Engineer: The target is an archaeal MPN domain-containing protein: MSWKIKKNVLDSILAFSKSFYPNEFSALLFCDLDTHVIKDIYFLPGTYSNDHSAYLRLDLAPMSLSLVGSIHSHPTGKGKPSLADLNFFSSKDINIITYFPFCLDCYECYNSKGEKISLEIVD

The starting design is a 72-residue minibinder: MKEYRMEVIIEDENGEEKTFPNVLMPDLDFDLEEYKKAFDAKEFYKNEDGDYVFENDKGKKIIIHILRQLDN

The two are predicted to dock like this:
């Protein structure tokens, strides 16, 4: 299974990841409900690192069907998920890890089971 | 809580800017201290254009320009 992402969104998450280095960047990924193309990020700091994702769903949720994924950056190592990452991924359809030095191909994508999946870049 | 579509401008220490037009965020007052922490901000202020600015101790800026409020 593969997901589609707007090029400008992928460029944004790589640029934010690079800008936040050495700190972690994290955001939620929103798709268009008709096309299922990831077109927006939702930036609420502390969502990933504070484990507030369940709280976010209760108080801040735009309609939950368009919230399909997460992105966070690895300032060290490559895109291999930690055990904590795998636990967080289990509630999302697509999870993107960007990694230093945040080049155009410095990311990996995972489904809710922590399995690698492909990401198609669209304009 | 109110949510907004933002244009986010990252200005590096040399004054080079990159603009990112497709960012959703809640009202900054929701948890301003978390945004300051995430942006490594030494200063937080509103500039003459009405944008919010987070500036670190090396002169890097994260500039938040609100485009519109989202309808629920």
């Amino acid at each position: 299974m593969s997901w589609k992402i707007k090029k400008n969104v992928l460029d944004s998450i790589l640029a934010f990841s690079k800008s936040f280095y050495p700190n972690e960047f994290s955001a939620l990924l929103f798709c268009d409900l008709d096309t299922h193309v990831i077109k927006d990020i939702y930036f609420l700091p502390g969502t990933y690192s504070n484990d507030h994702s369940a709280y976010l769903r209760l108080d801040l949720a735009p309609m939950s069907l368009s919230l399909v994924g997460s992105i966070h950056s690895h300032p060290t190592g490559k895109g291999k998920p930690s055990l904590a990452d795998l636990n967080f991924f289990s509630s999302k359809d697509i999870n993107i890890i960007t990694y230093f030095p945040f080049c155009l191909d410095c990311y990996e994508c995972y489904n809710s089971k922590g399995e690698k999946i492909s990401l198609e870049i669209v304009d | 809580m109110k949510e907004y579509r933002m244009e986010v401008i990252i200005e590096d220490e040399n004054g080079e800017e990159k603009t990112f037009p497709n960012v959703l965020m809640p009202d900054l007052d929701f948890d301003l201290e978390e945004y300051k922490k995430a942006f490594d901000a030494k200063e937080f202020y509103k500039n003459e254009d009405g944008d919010y600015v987070f500036e670190n101790d090396k002169g890097k800026k994260i500039i938040i320009h609100i485009l519109r409020q989202l309808d629920n």

What does the site look like?

Analyst: The binder pairs a strand with the target, the backbone of its Leu24 hydrogen-bonding to target Ile41 and Phe43. On one side, binder Val8, Ile10, Phe20 and Val23 surround Phe16 of a target helix. On the other, a binder helix covers target Phe43 and Pro45. All structures and outcomes here are computed, not measured.

Engineer: Would the Leu24Asp + Ala38Val mutant bind less well than the starting design?

Analyst: Yes, it is predicted to bind far less well, with no reliable pose. Binder Leu24 lies against target Asp40 and Tyr42, and Ala38 against target Pro45. Aspartate plausibly trades packing for charge repulsion, though valine may contribute.

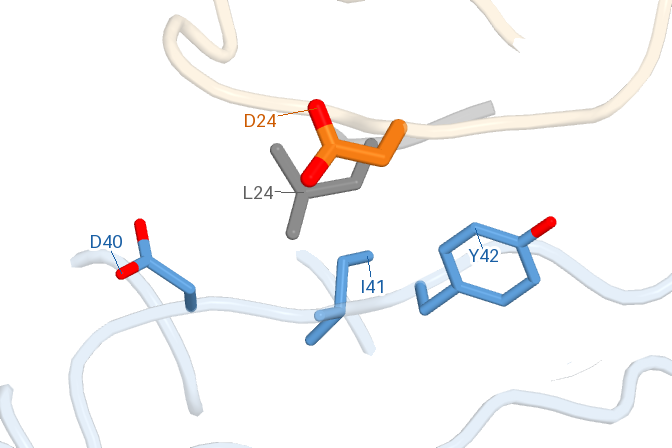
Leu24Asp is shown with the old side chain gray, the new one orange, and target Asp40, Ile41 and Tyr42 blue. Dashes in these pictures mark polar contacts in a single prediction; the text counts only contacts that most of the models share.

Engineer: Does Tyr35Gln + Ile62Leu leave binding unchanged?

Analyst: No, predicted binding falls sharply, and no convincing complex forms. Binder Tyr35 hydrogen-bonds to the target's Phe43 backbone and covers its Phe43 and Pro45, while Ile62 only grazes target Ser19. Losing the aromatic ring is the likelier cause.

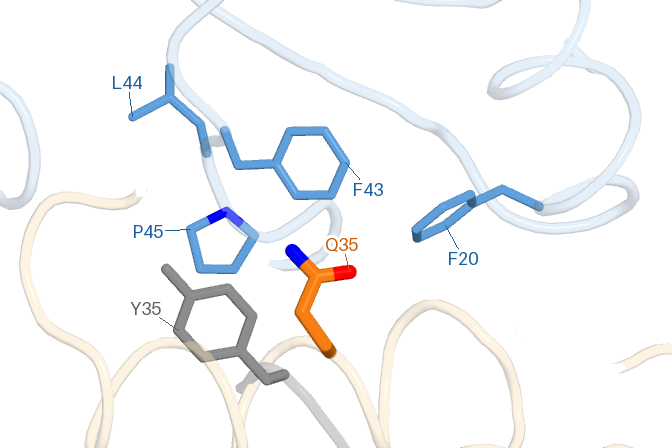
Tyr35Gln is shown with target Phe20, Phe43, Leu44 and Pro45.

Engineer: True or false: Val23Ile binds less tightly than the starting design.

Analyst: False; it is predicted to bind more tightly and becomes the best design so far. This strand position still touches target Phe16 and Ile41, and the extra carbon probably fills that nonpolar space better.

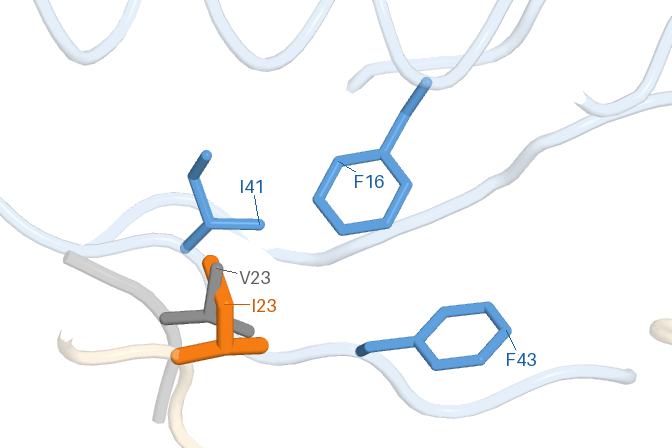
Val23Ile is shown with target Phe16, Ile41 and Phe43.

Engineer: In which direction does Glu3Leu + Glu34Val + Phe39Tyr push binding?

Analyst: Downward, in the prediction. Binder Leu3 cannot keep glutamate's hydrogen bond to target Tyr42, Val34 still meets target Pro45, and Tyr39 loses contact with target Phe43. The binder shifts and its Tyr35 hydrogen bond disappears, but no single change can be blamed.

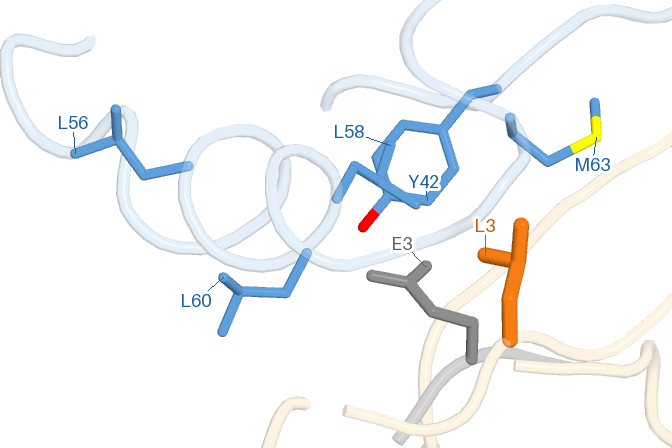
Glu3Leu is shown with target Tyr42, Leu56, Leu60 and Met63.

Engineer: Can you tell me whether Ile10Thr + Asn72Thr damages the interface?

Analyst: Yes, predicted binding suffers badly. Binder position 10 lets go of target Phe16 and the pose moves. Terminal Asn72 only brushes target Leu60 beforehand, so the smaller, more polar residue at 10 seems the main problem.

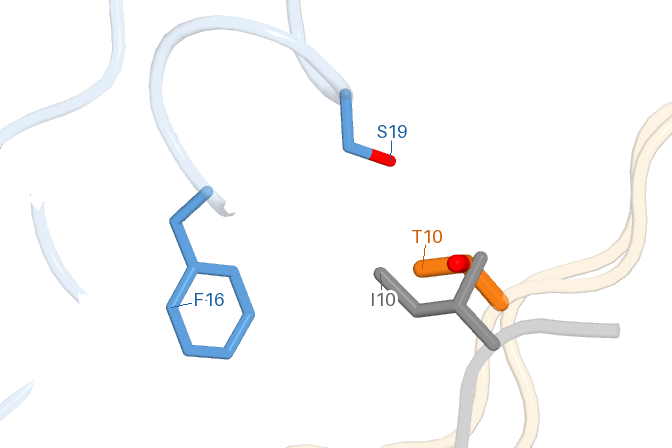
Ile10Thr is shown with target Phe16 and Ser19.

Engineer: Would Phe20Ile + Leu24Phe bind less well than the best design so far?

Analyst: Yes, far less well by prediction, with no dependable pose. Isoleucine removes a ring spanning target Ser12, Ala15 and Phe16, while phenylalanine may crowd the strand pairing near target Tyr42. Either could be responsible.

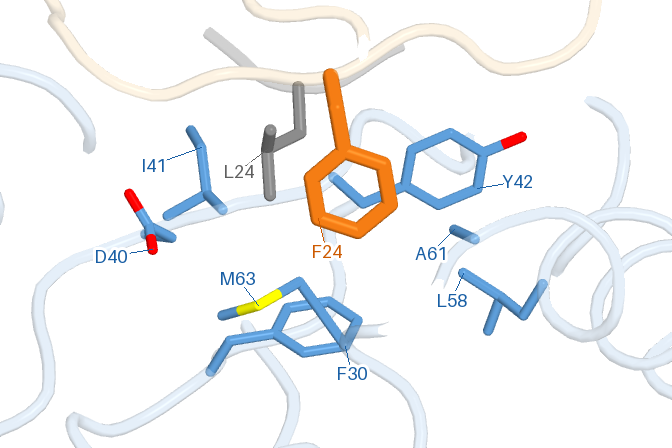
Leu24Phe is shown with target Phe30, Asp40, Ile41 and Tyr42.

Engineer: Does Glu34His + Asp40Leu leave binding unchanged?

Analyst: No, modelled binding goes down. Binder His34 swaps packing against target Pro45 for a hydrogen bond to its backbone and reaches target Arg57, while Leu40 settles against target Asn23. These gains apparently fail to offset losses that include binder Tyr35's hydrogen bond.

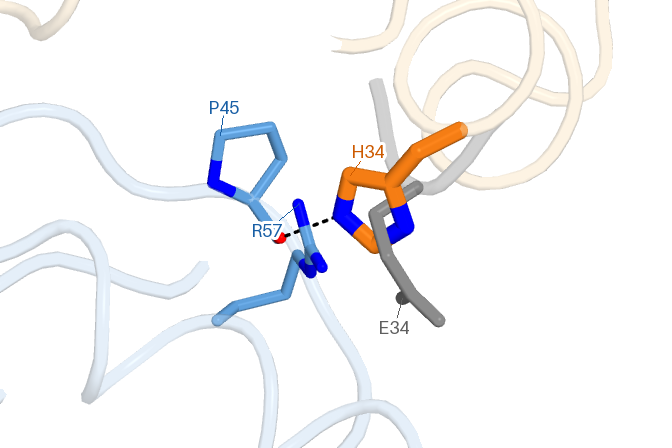
Glu34His is shown with target Pro45 and Arg57, the old binder overlaid on the new pose.

Engineer: True or false: Leu24Ala + Asp31Ala + Glu34Lys binds less tightly.

Analyst: True; predicted binding is much weaker, and the binder finds no clear placement. Alanine probably leaves a gap where Leu24 meets target Asp40 and Tyr42. Two acidic groups also go, one beside target Pro45, so the causes are entangled.

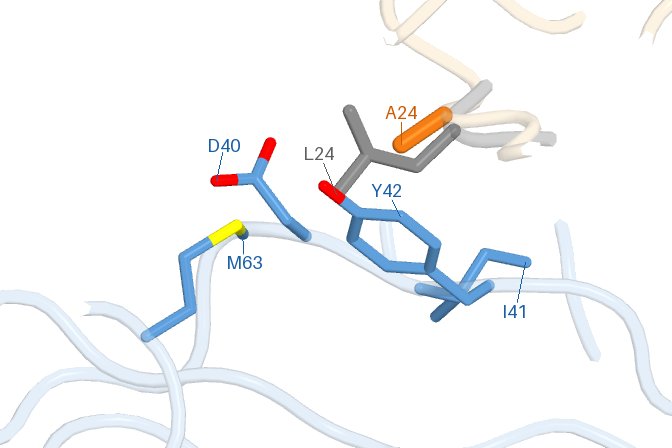
Leu24Ala is shown with target Asp40, Ile41, Tyr42 and Met63.

Engineer: Which way does Phe20Met + Leu24Ile + Glu34Val push binding?

Analyst: Steeply downward, as modelled. All three positions keep their target partners, so their contacts do not explain it. The binder shifts and loses its Tyr35 hydrogen bond, suggesting that shape matters even among nonpolar side chains.

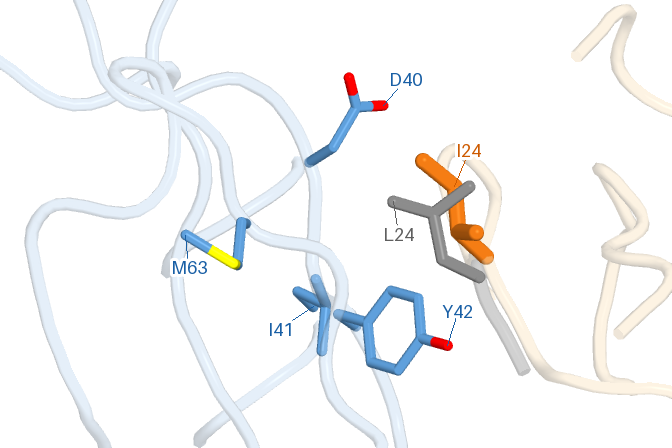
Leu24Ile is shown with target Asp40, Ile41, Tyr42 and Met63.

Engineer: Does Glu3Thr + Phe20His damage the interface?

Analyst: No, it is expected to benefit binding, and both changes carry forward. Binder Thr3 touches target Tyr42 without the former hydrogen bond. His20 gives up target Ala15 but keeps a ring against target Phe16 and hydrogen-bonds to target Ser12, which may suit this partly polar surface. In the shifted pose, binder Asn22 pairs with the target's Ile41 backbone, and Asp31 forms a salt bridge with target Arg57.

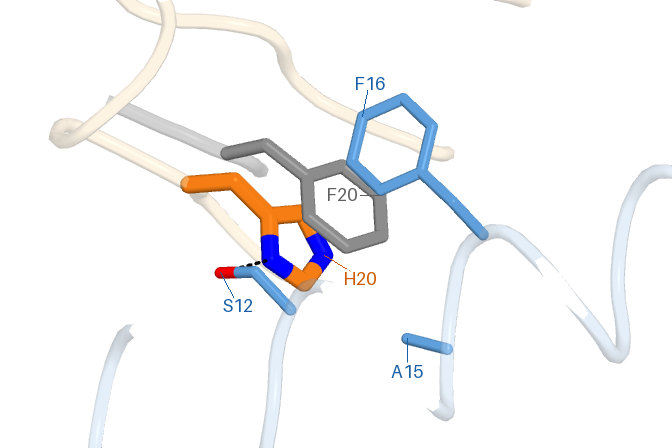
Phe20His is shown with target Ser12, Ala15 and Phe16.

Engineer: Would Asn22Val bind less well than this new best design?

Analyst: Yes, less well in the prediction. This loop position keeps its contact with target Val9 and its backbone bond to target Ile41, so there is no evident local explanation. Farther away, binder Tyr35 loses its hydrogen bond.

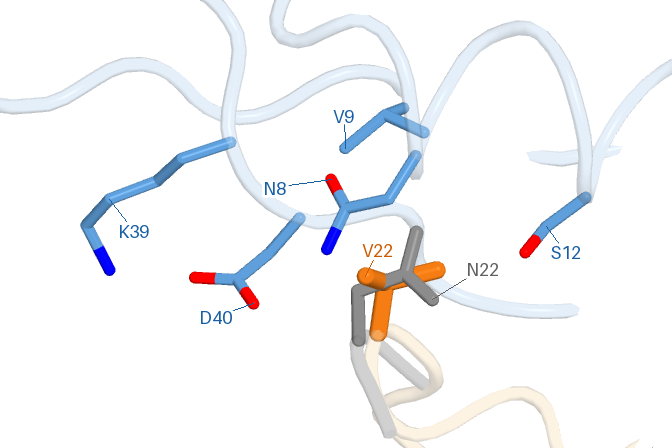
Asn22Val is shown with target Asn8, Val9, Ser12 and Asp40.

Engineer: Does Asp31Val leave binding unchanged?

Analyst: No, computed binding drops greatly. Valine cannot make this loop's salt bridge with target Arg57. The binder moves, shedding contacts with target Val9, Tyr42 and Phe43, so aspartate may help position the loop.

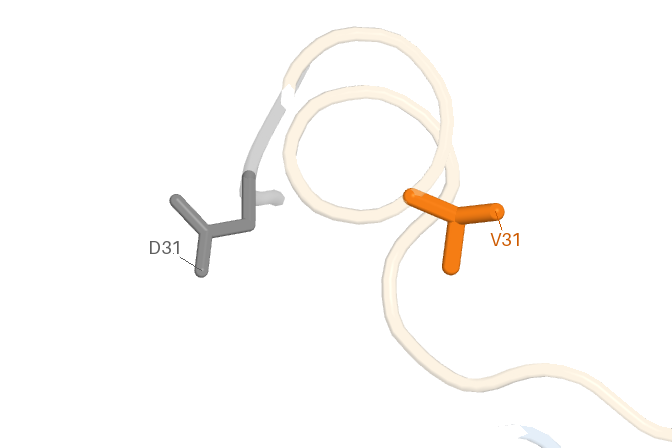
Asp31Val is shown with the old binder overlaid on the new pose and no target residue near enough to draw.

Engineer: True or false: His20Tyr + Ile23Phe + Tyr35Met binds less tightly.

Analyst: True, as predicted. The larger rings still touch target Phe16, and Met35 still covers target Phe43 and Pro45. However, the side-chain hydrogen bonds to target Ser12 and Phe43 vanish, and packing apparently does not replace them.

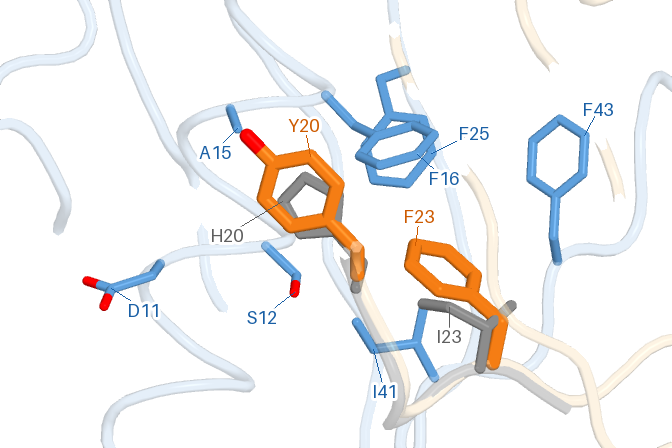
His20Tyr + Ile23Phe is shown with target Ser12, Ala15, Phe16 and Ile41.

Engineer: In which direction does Ala38Met push binding?

Analyst: Predicted binding goes down. This helix position keeps target Phe20 but trades target Pro45 for Phe43. Binder Tyr35 loses both its packing and its hydrogen bond there, so the longer side chain may compete with it in this setting.

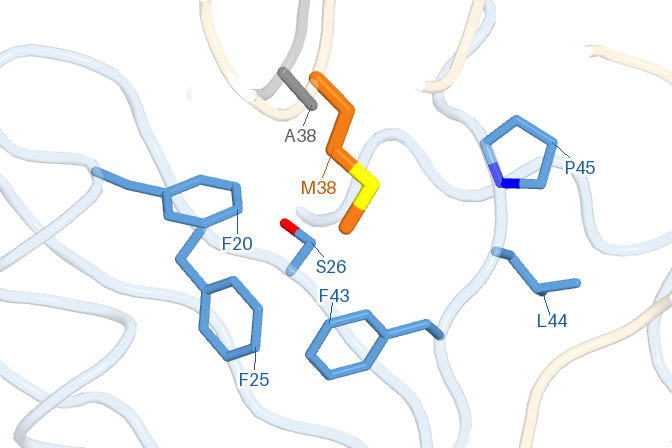
Ala38Met is shown with target Phe20, Phe43 and Pro45.

Engineer: Can you tell me whether Val8Ala + Asn22Val + Ala38Met damages the interface?

Analyst: No, predicted binding benefits, and all three changes carry forward. Binder Ala8 still touches target Phe16, Val22 keeps target Val9 and Ile41, and Met38 reaches target Phe43 and Pro45 with Tyr35's hydrogen bond intact. Binder Glu13 gains a salt bridge with target Lys18, and Arg5 is no longer near the like-charged target Lys39. Two of these changes hurt alone. Perhaps the smaller Ala8 lets them fit, but no mutant isolates it.

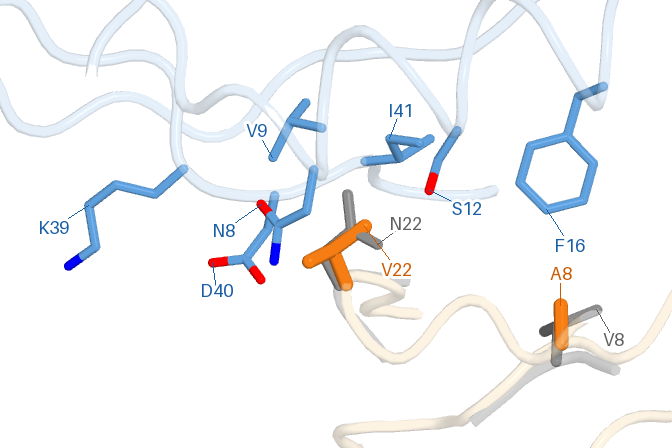
Val8Ala + Asn22Val is shown with target Val9, Ser12, Phe16 and Ile41.

Engineer: Would Arg5Tyr + Ile10Phe bind less well than the best design so far?

Analyst: Yes, far less well, according to the prediction. Tyrosine forfeits the salt bridge to target Asp40. Binder Phe10 keeps target Ala15 and Phe16 and adds Ser19, but may be too bulky. The two effects cannot be separated.

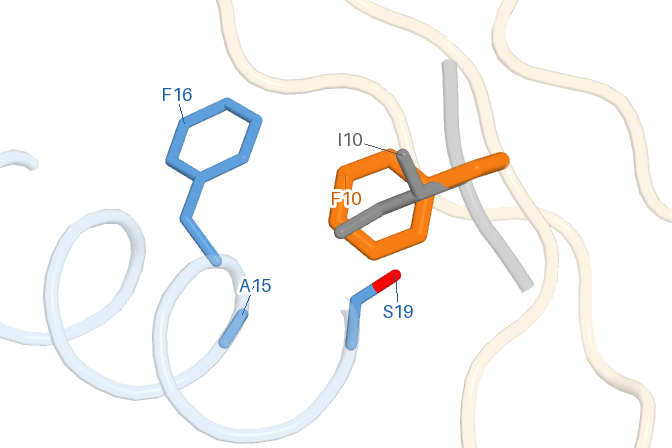
Ile10Phe is shown with target Ala15, Phe16 and Ser19.

Engineer: Does Lys18Glu + Pro21Ser + Leu32Val leave binding unchanged?

Analyst: No, modelled binding falls. None of these binder positions firmly contacts the target before or after, so the effect is probably indirect. Binder Glu13 loses its salt bridge to target Lys18, and Tyr35 its hydrogen bond.

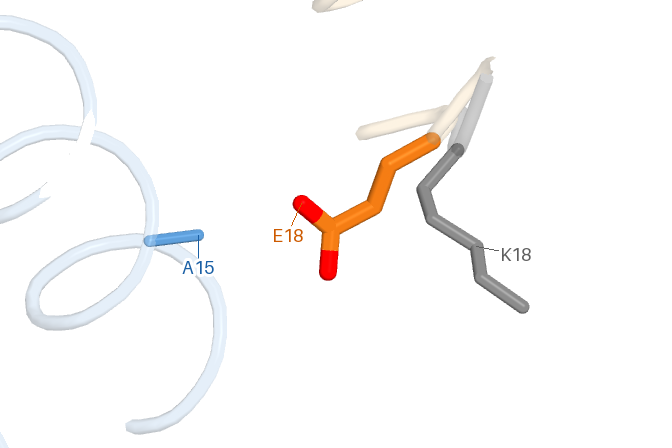
Lys18Glu is shown with target Ala15.

Engineer: True or false: Met25Phe binds less tightly.

Analyst: True, by prediction. Binder Met25 rests on target Phe43, whereas the new ring meets target Leu60, Ala61 and Pro62. The backbone bond to target Phe43 passes from binder Leu24 to Phe25 and Tyr35's bond is lost, suggesting distorted strand pairing.

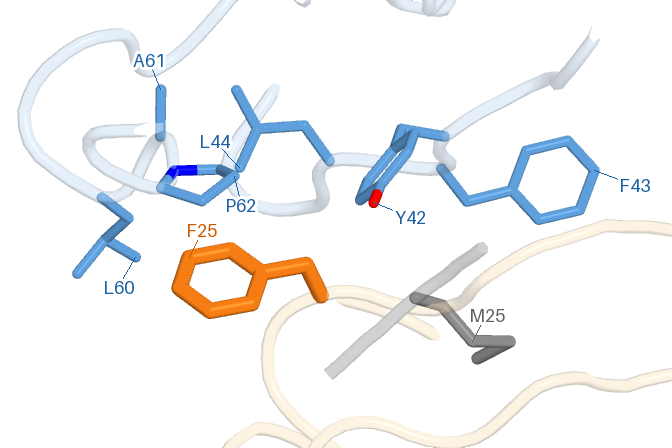
Met25Phe is shown with target Phe43, Leu60, Ala61 and Pro62.

Engineer: Which way does Asp31Val push binding in the current design?

Analyst: Strongly downward again, as computed. Binder Val31 reaches target Phe43, the pose moves, and Val22 loses its backbone bond to target Ile41. Here Asp31 has no stable target partner, so a role in loop shape or solvation fits both results better than the salt bridge alone.

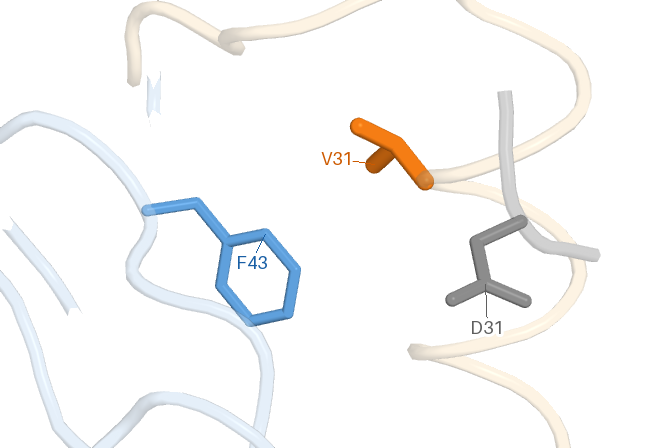
Asp31Val is shown with target Phe43, the old binder overlaid on the new pose.

Engineer: Which design is best overall?

Analyst: The one carrying Glu3Thr + Val8Ala + Phe20His + Asn22Val + Val23Ile + Ala38Met. It has a confidently modelled interface and is predicted to bind far better than the start: MKTYRMEAIIEDENGEEKTHPVILMPDLDFDLEEYKKMFDAKEFYKNEDGDYVFENDKGKKIIIHILRQLDN

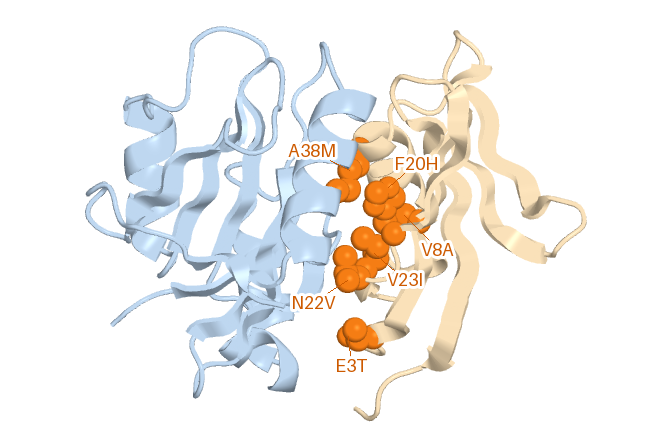
The final complex is shown with the target pale blue, the binder pale orange and the changed side chains as orange spheres.

Engineer: What does this target want from a binder?

Analyst: The predictions favor a strand paired with target Ile41 and Phe43, carrying nonpolar Ile23, Leu24 and Met25. Around target Phe16 they favor aliphatic Ile10 and a His20 ring that also bonds to target Ser12. Over target Phe43 they favor aromatic Tyr35 and Phe39; Tyr35's hydrogen bond survives every improvement and disappears in many setbacks. At the edges, binder Arg5 and Glu13 complement target Asp40 and Lys18.

They argue against valine at binder position 31, phenylalanine at 25, and replacing Ile10, Leu24 or Tyr35, although those three only change alongside other positions. Binder Val22 and Met38 are favored together with Ala8, but not singly, so they are best treated as a set.